# Fitting a minibinder to an acidic site on a pRiA4b ORF-3 family protein

How does a binder grip a surface where acidic side chains lie among aromatic rings and loops? Burying a carboxylate means stripping away its water, while covering a ring requires a partner of matching shape. That is the problem posed by this site on a bacterial plasmid pRiA4b ORF-3 family protein.

Target sequence: MARLVYQLKVTLRGTRPPIWRRLEVASDLTLGGLHEVLQISMGWTDGHLHAFVADGVEYGTPDPEWGTQVRDESRVRLTRVLRAPKDRLVYEYDFGDGWEHVVVLEKVLPFDPARHQDPLVTGGRRACPPEDCGGVFGFYRMLDVLGDPQHPEHGDMREWVGDVFEPDVFDIEEANLLLRGG

Starting minibinder, 93 residues: MRRRRYRRRFSGGGNEEYDKLDDMLMEAYEKLEEVEDKENPFAIKAEEALELLLLRVRRNMRGEVNDEELIVRLLEKFIEEMAKFLESEAEKR

Predicted complex (target, then binder):
């Protein structure tokens, strides 16, 4: 059975210009595996709940205590939910901040053992919004405050987000290092 | 020291009752993030319940599903876990 590679474009909904990543992942990766790849390639720390939605069906980590009807993401491979170029699914992360990603299958490629032993980021733009910044709305408020040195919260916001946050920078080399296991 | 999120209400849908519920859930979520014992299992479960509630309330507001029964069950679970958390904090004193 020949392994294939899915080229995926991941776009964070509501961002202008788009915050996005392009990935090459094995087509037999599970949705649970994709979750881990998305966390690393976006730059988040997996401290919140997540879900996938495809054709109105929800996938995630089942928890009997909550009584939610989610299908087990560890048992669903990408080929089950993305079958042809232009197919898409939604990845939701942090239900408080409400981050939604549109994941589009762009191409199906041959698996190359020299290149595809680990998931690979091949493109992207802009920094990931910081954890707990308040979703898209909070992120753009944060950027407005940071961009206005006269804003009453400017100093506090700079301290909160840290000196090294650069909204237009995506460090693709760091993302790929982390995807290879560090 | 964590600062409050700089977040306005999530919905712009015009349903005042759901907007108020979303605001209350977000406030509770932010307060629970301030708990010092980050490893308290009841606080962790309560926080997970709040995240699930926020998701379901917001989907309901968008008209995507009618999840009212699930929302009630999640609220009951949240209250249950918060009661356990408060009891565990009282026992430390």

Every structure and binding verdict here comes from computation rather than experiment. Each candidate makes one or two changes to the parent, the best design so far.

## 1. E48L

Problem: Is the E48L candidate predicted to bind the target more tightly than the parent?

Solution: No; predicted binding is weaker. Binder E48, in helix 2, lies against target L49 and W66, near the like charge of D63. Leucine removes that repulsion, yet the candidate has no reliable placement on the target. Perhaps this position needs a polar tip or a slimmer side chain.

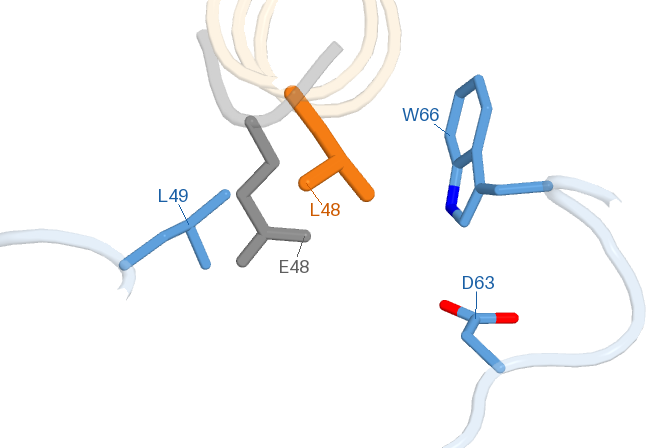
Binder E48L beside target L49, D63 and W66, with the old side chain gray, the new one orange and target residues blue. In every panel, a dashed line is a polar contact in that particular model; the text counts only contacts that most of the models share.

## 2. R5K

Problem: Is R5K a predicted upgrade?

Solution: No, more of a sidegrade. Binder R5, in the N-terminal loop, forms salt bridges with target D94, D97 and D132. Lysine keeps the charge but finds no lasting partner. Since the loss costs so little, these bridges probably contribute less than their appearance suggests.

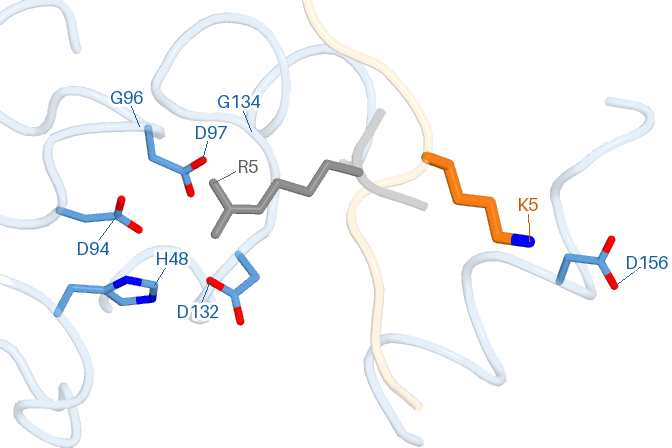
Binder R5K with target residues including D94, D97 and D132.

## 3. E51V

Problem: How does E51V affect the binder in the model?

Solution: It probably underperforms the parent. Binder E51, in helix 2, hydrogen-bonds to target H48 and the backbone of L49 and F95, and rests against all three. Valine's side chain can make none of those bonds, and the modelled complex becomes uncertain. The network seems worth the price of sitting near acidic target D94.

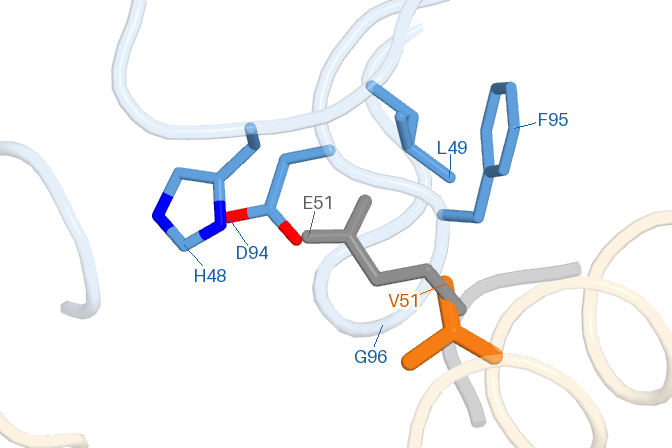
Binder E51V among target H48, L49, D94 and F95.

## 4. E51N

Problem: After E51N, how well is the binder expected to bind?

Solution: Probably far less well than before, with no dependable binding arrangement. Asparagine can hydrogen-bond, but it is neutral and one carbon shorter than glutamate. Polarity alone appears insufficient: engaging target H48 and the nearby backbone together may take both reach and charge.

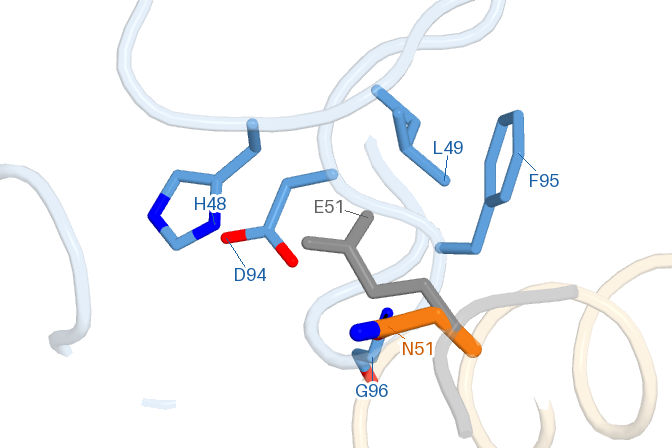
Binder E51N among target H48, L49, D94 and F95.

## 5. L55I/R62H

Problem: Does L55I/R62H give tighter predicted binding than the parent?

Solution: No; it is much weaker, and the model cannot place the candidate confidently. In binder helix 2, L55 leans on target F95 and R62 forms a salt bridge with target E100. Isoleucine branches closer to the backbone, while histidine is shorter than arginine and mostly neutral. Either change could be responsible.

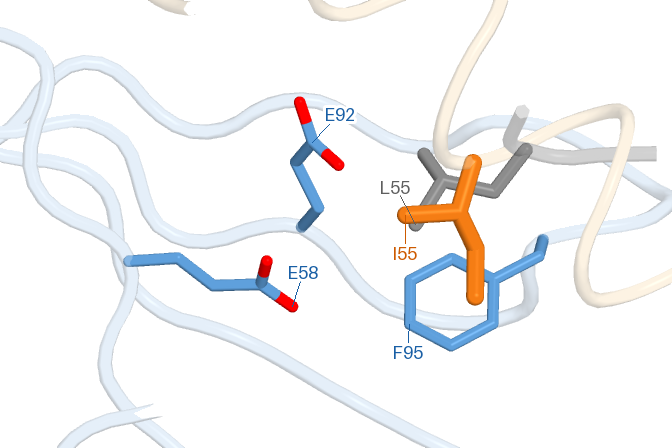
Binder L55I near target E58, E92 and F95.

## 6. L55F

Problem: Does the model count L55F as an upgrade?

Solution: Yes, an upgrade, and this candidate becomes the parent. Where leucine meets only target F95, phenylalanine also reaches A51, E58 and E92 on the target's strands. Binder R59 gives up its salt bridge to target E92 and settles against E58. The broad ring probably covers surface that leucine leaves open, outweighing the lost bridge.

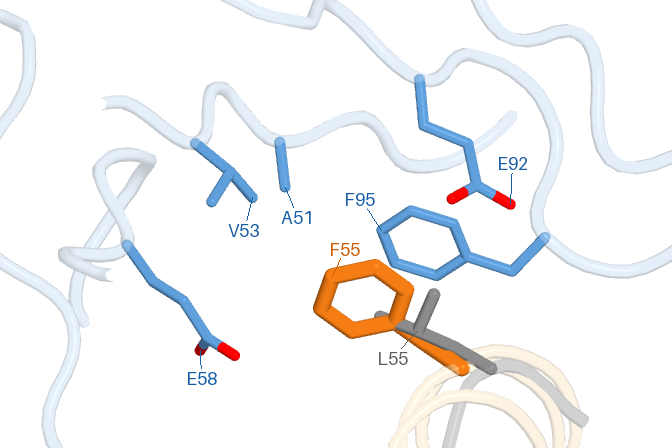
Binder L55F with target A51, V53, E58, E92 and F95.

## 7. R3Y/L54H

Problem: How is R3Y/L54H expected to compare with the parent?

Solution: It probably matches it. Binder loop residue R3 only grazes target D132 and W160, and tyrosine holds no contact. In helix 2, L54 brushes target F95 and G96, whereas histidine rests on G96. Elsewhere, binder R58 gains a salt bridge to target E92 and binder M26 leaves target G96, among other shifts. Gains and losses may cancel, and neither change is kept.

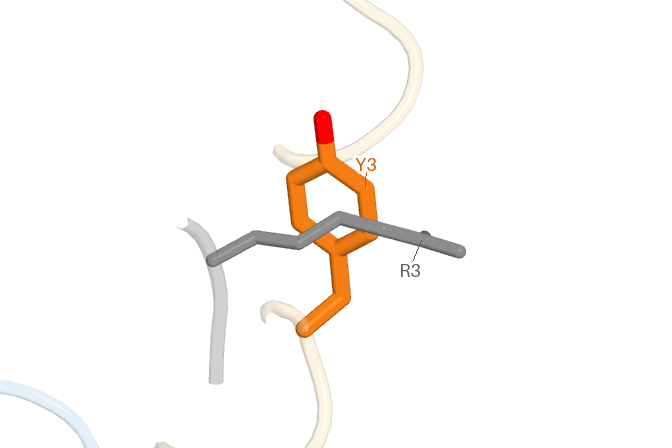
Binder R3Y, with no target residue close enough to draw.

## 8. E81Y

Problem: With E81Y in place, what binding should we expect?

Solution: Probably far better than before, so this becomes the parent. Binder E81, in helix 3, puts a negative charge near target E65. Tyrosine instead hydrogen-bonds to E65 and lays its ring against both E65 and W66. One change thus replaces a repulsion with polar and nonpolar contacts, which plausibly explains the size of the gain.

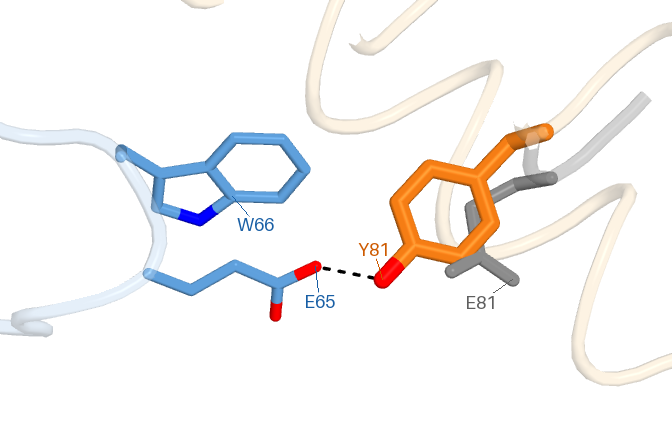
Binder E81Y beside target E65 and W66.

## 9. R58Q

Problem: Is the R58Q candidate modelled as a tighter binder than the parent?

Solution: No; predicted binding is far weaker, and no trustworthy complex emerges. Binder R58, in helix 2, hydrogen-bonds to the backbone of target F95 and G96. Arginine's long, charged side chain suits backbone carbonyls in an acidic loop. Glutamine probably lacks the length or charge to substitute.

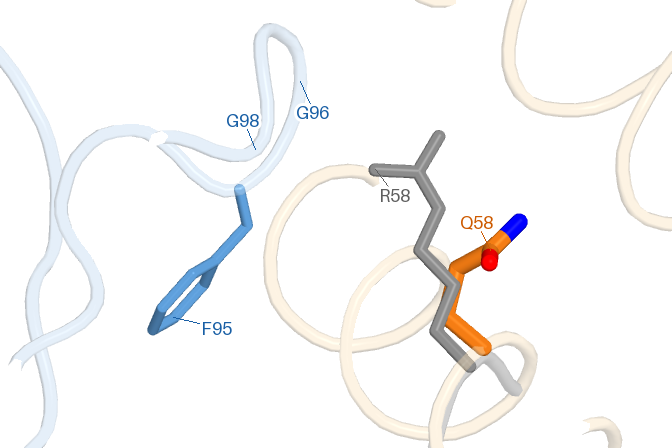
Binder R58Q near target F95, G96 and G98.

## 10. R3K/K45L

Problem: Is R3K/K45L an upgrade by prediction?

Solution: No, a large downgrade. Binder position 3 touches target W160 with either side chain. In helix 2, binder K45 lies on target W66 and forms a salt bridge with E65; leucine keeps only the W66 contact. Binder K77 picks up a bridge to E65, apparently without making up the loss. K45L is the likelier cause, though the pair leaves that unproven.

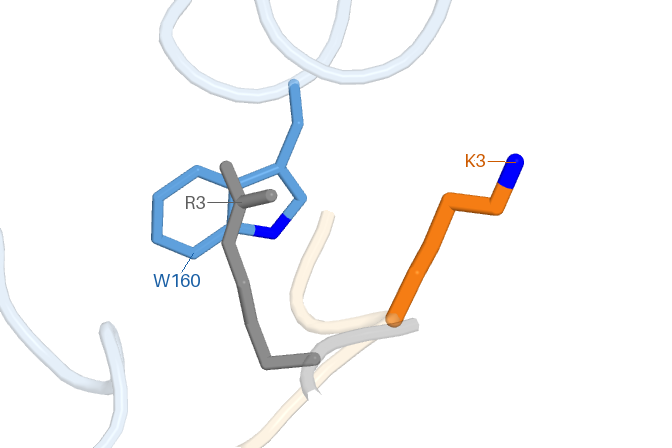
Binder R3K near target W160, with the old binder laid onto the new pose.

## 11. E33N/E48Q

Problem: What does the model make of E33N/E48Q against the parent?

Solution: It probably outperforms the parent, and both changes carry forward. Binder E33, in helix 1, sits near acidic target D132; asparagine is neutral and holds no contact. Binder Q48 keeps glutamate's packing on target L49 and W66, losing a hydrogen bond to W66 but also the repulsion from D63. Binder Y29 gains a hydrogen bond to target D94, and binder K77 a salt bridge to target E65.

Shedding negative charge probably helps, though neither change can claim the credit alone. Unlike leucine at position 48, glutamine preserves both shape and polarity.

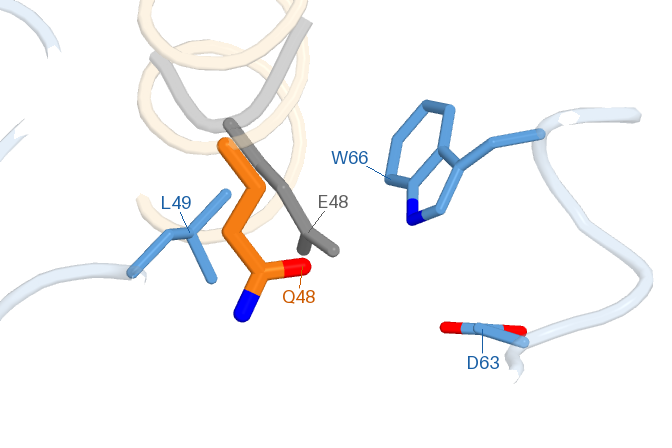
Binder E48Q beside target L49, D63 and W66.

## 12. M24E

Problem: After M24E, how strong is predicted binding?

Solution: Probably about as strong as before, and the parent stays. Binder position 24, in helix 1, has no persistent target contact as either residue. The bridge from binder K77 to target E65 disappears at little apparent cost. Added negative charge seems tolerable here, away from the interface.

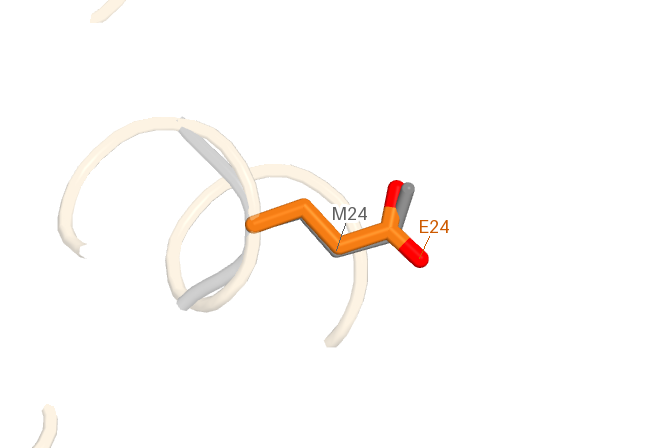
Binder M24E, with no target residue near enough to show.

## 13. R56Y

Problem: Is R56Y expected to tighten binding relative to the parent?

Solution: No, predicted binding is essentially unchanged, so the change is dropped. Binder R56, in helix 2, forms a salt bridge with target E58. Tyrosine hydrogen-bonds to that same residue and packs against it and T68, while binder R59 loses its packing on E58. This looks like an even trade.

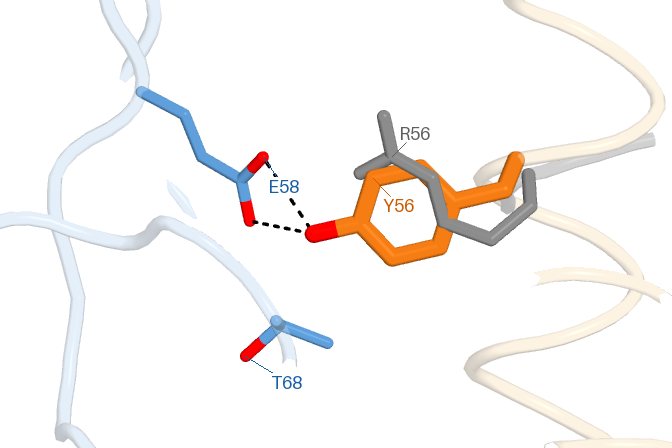
Binder R56Y with target E58 and T68.

## 14. Y6E/A49F

Problem: Do the predictions make Y6E/A49F an upgrade?

Solution: No, a severe downgrade, with no credible placement on the target. Binder loop residue Y6 has no stable contact in this parent, whereas A49, in helix 2, sits directly against target W66. Phenylalanine may not fit where a methyl group does. Y6E also brings negative charge toward an acidic target, so the blame cannot be assigned.

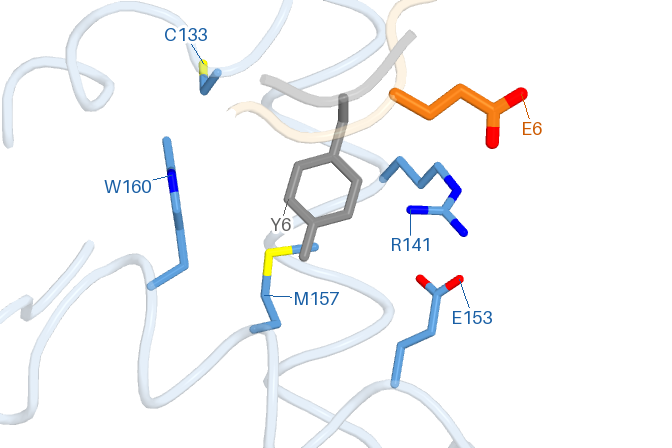
Binder Y6E with target residues including R141, E153, M157 and W160.

## 15. K45Y

Problem: How does K45Y fare against the parent in the model?

Solution: It probably underperforms by a wide margin. Binder K45 lies against target W66, which tyrosine hardly reaches. Recall that the leucine candidate also fares poorly, despite keeping that contact. Both results suggest that this position wants a flexible, positively charged side chain near target D63 and E65.

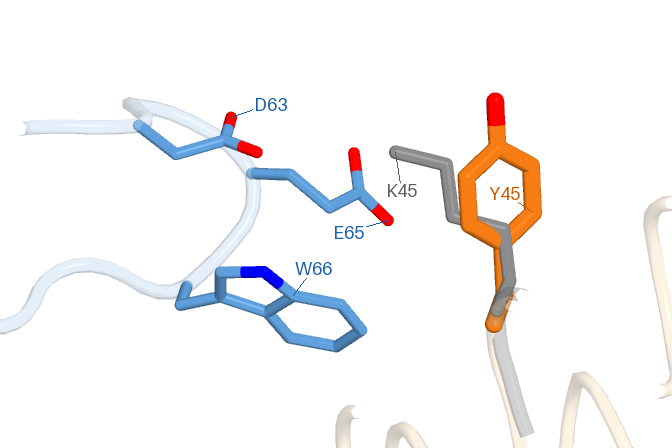
Binder K45Y near target D63, E65 and W66.

## 16. R3V/R4V

Problem: After R3V/R4V, how well should the binder bind?

Solution: Probably about as well as before; the parent stands. Neither binder loop position holds on to the target, as arginine or as valine. Removing two positive charges here has little predicted effect, suggesting that the placement of charge matters more than its total.

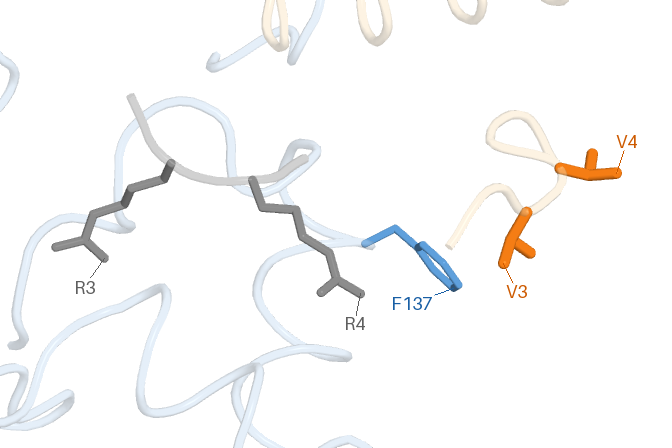
Binder R3V/R4V near target F137, with the old binder laid onto the new pose.

## 17. E51K

Problem: Does the E51K candidate have tighter computed binding than the parent?

Solution: No; it is far weaker. Lysine still lies against target L49 and F95, but glutamate's hydrogen bonds to their backbone and to H48 are gone. Binder Y29 also loses its bond to target D94. A positive charge near D94 might look attractive, but lysine cannot accept hydrogen bonds. Together with valine and asparagine, it points to a need for a well-placed carboxylate.

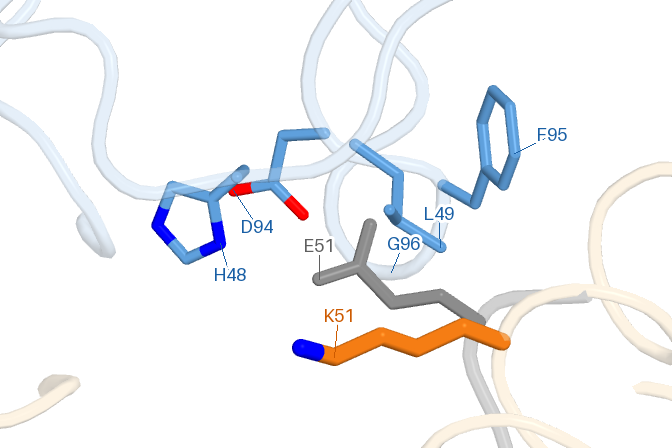
Binder E51K among target H48, L49, D94 and F95.

## 18. R8L/L74W

Problem: Is R8L/L74W expected to be an upgrade?

Solution: No, a large downgrade. Binder loop residue R8 skims target G98, and leucine loses even that. In helix 3, tryptophan keeps L74's packing on target W66 and adds a hydrogen bond to its backbone. However, binder K45 loses contact with W66, and binder L70 with target T68. The bulky ring may displace its neighbours, although R8L could contribute.

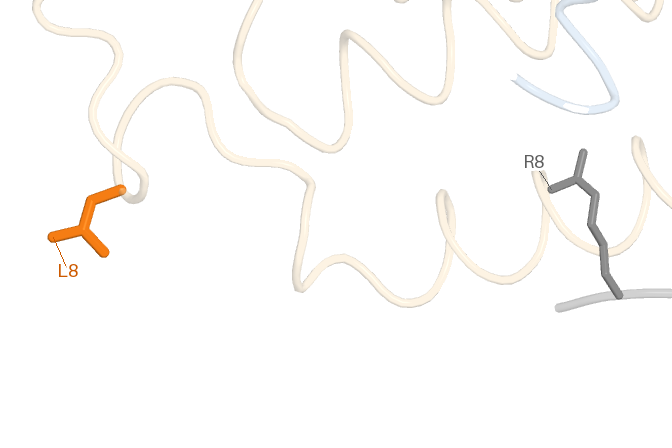
Binder R8L, with the old binder laid onto the new pose and no target residue close enough to draw.

## What this target wants

The best design is candidate 11, carrying E33N/E48Q/L55F/E81Y. Its interface is modelled confidently, and its predicted binding is far better than that of the starting design.

Final sequence: MRRRRYRRRFSGGGNEEYDKLDDMLMEAYEKLNEVEDKENPFAIKAEQALELLLFRVRRNMRGEVNDEELIVRLLEKFIEYMAKFLESEAEKR

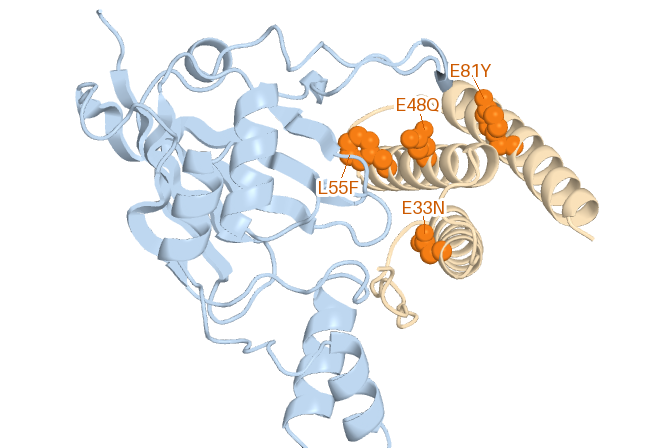
The whole final complex, with the target pale blue, the binder pale orange and side chains that differ from the start as orange spheres.

The predictions favor an interface carried by binder helices 2 and 3. Target W66 is surrounded by binder K45, Q48, A49, L52, L74, K77 and Y81. Here they favor lysine at 45, a neutral polar side chain at 48, and tyrosine at 81 to meet both W66 and target E65. Keeping 49 small and 74 moderate in size looks prudent, though that evidence comes from paired changes.

Around target F95, they favor binder glutamate at 51 to bond with target H48 and the backbone, phenylalanine at 55 to cover the strands, and arginine at 58 to hold the loop backbone. Binder position 56 accepts either arginine or tyrosine opposite target E58, while the tested changes at 3 to 5 and at 24 seem to matter little.

The predictions argue against binder acids that face target acids without compensating bonds, against extra bulk at already snug positions, and against trading away a hydrogen-bond network for greasier contact or a seemingly better charge.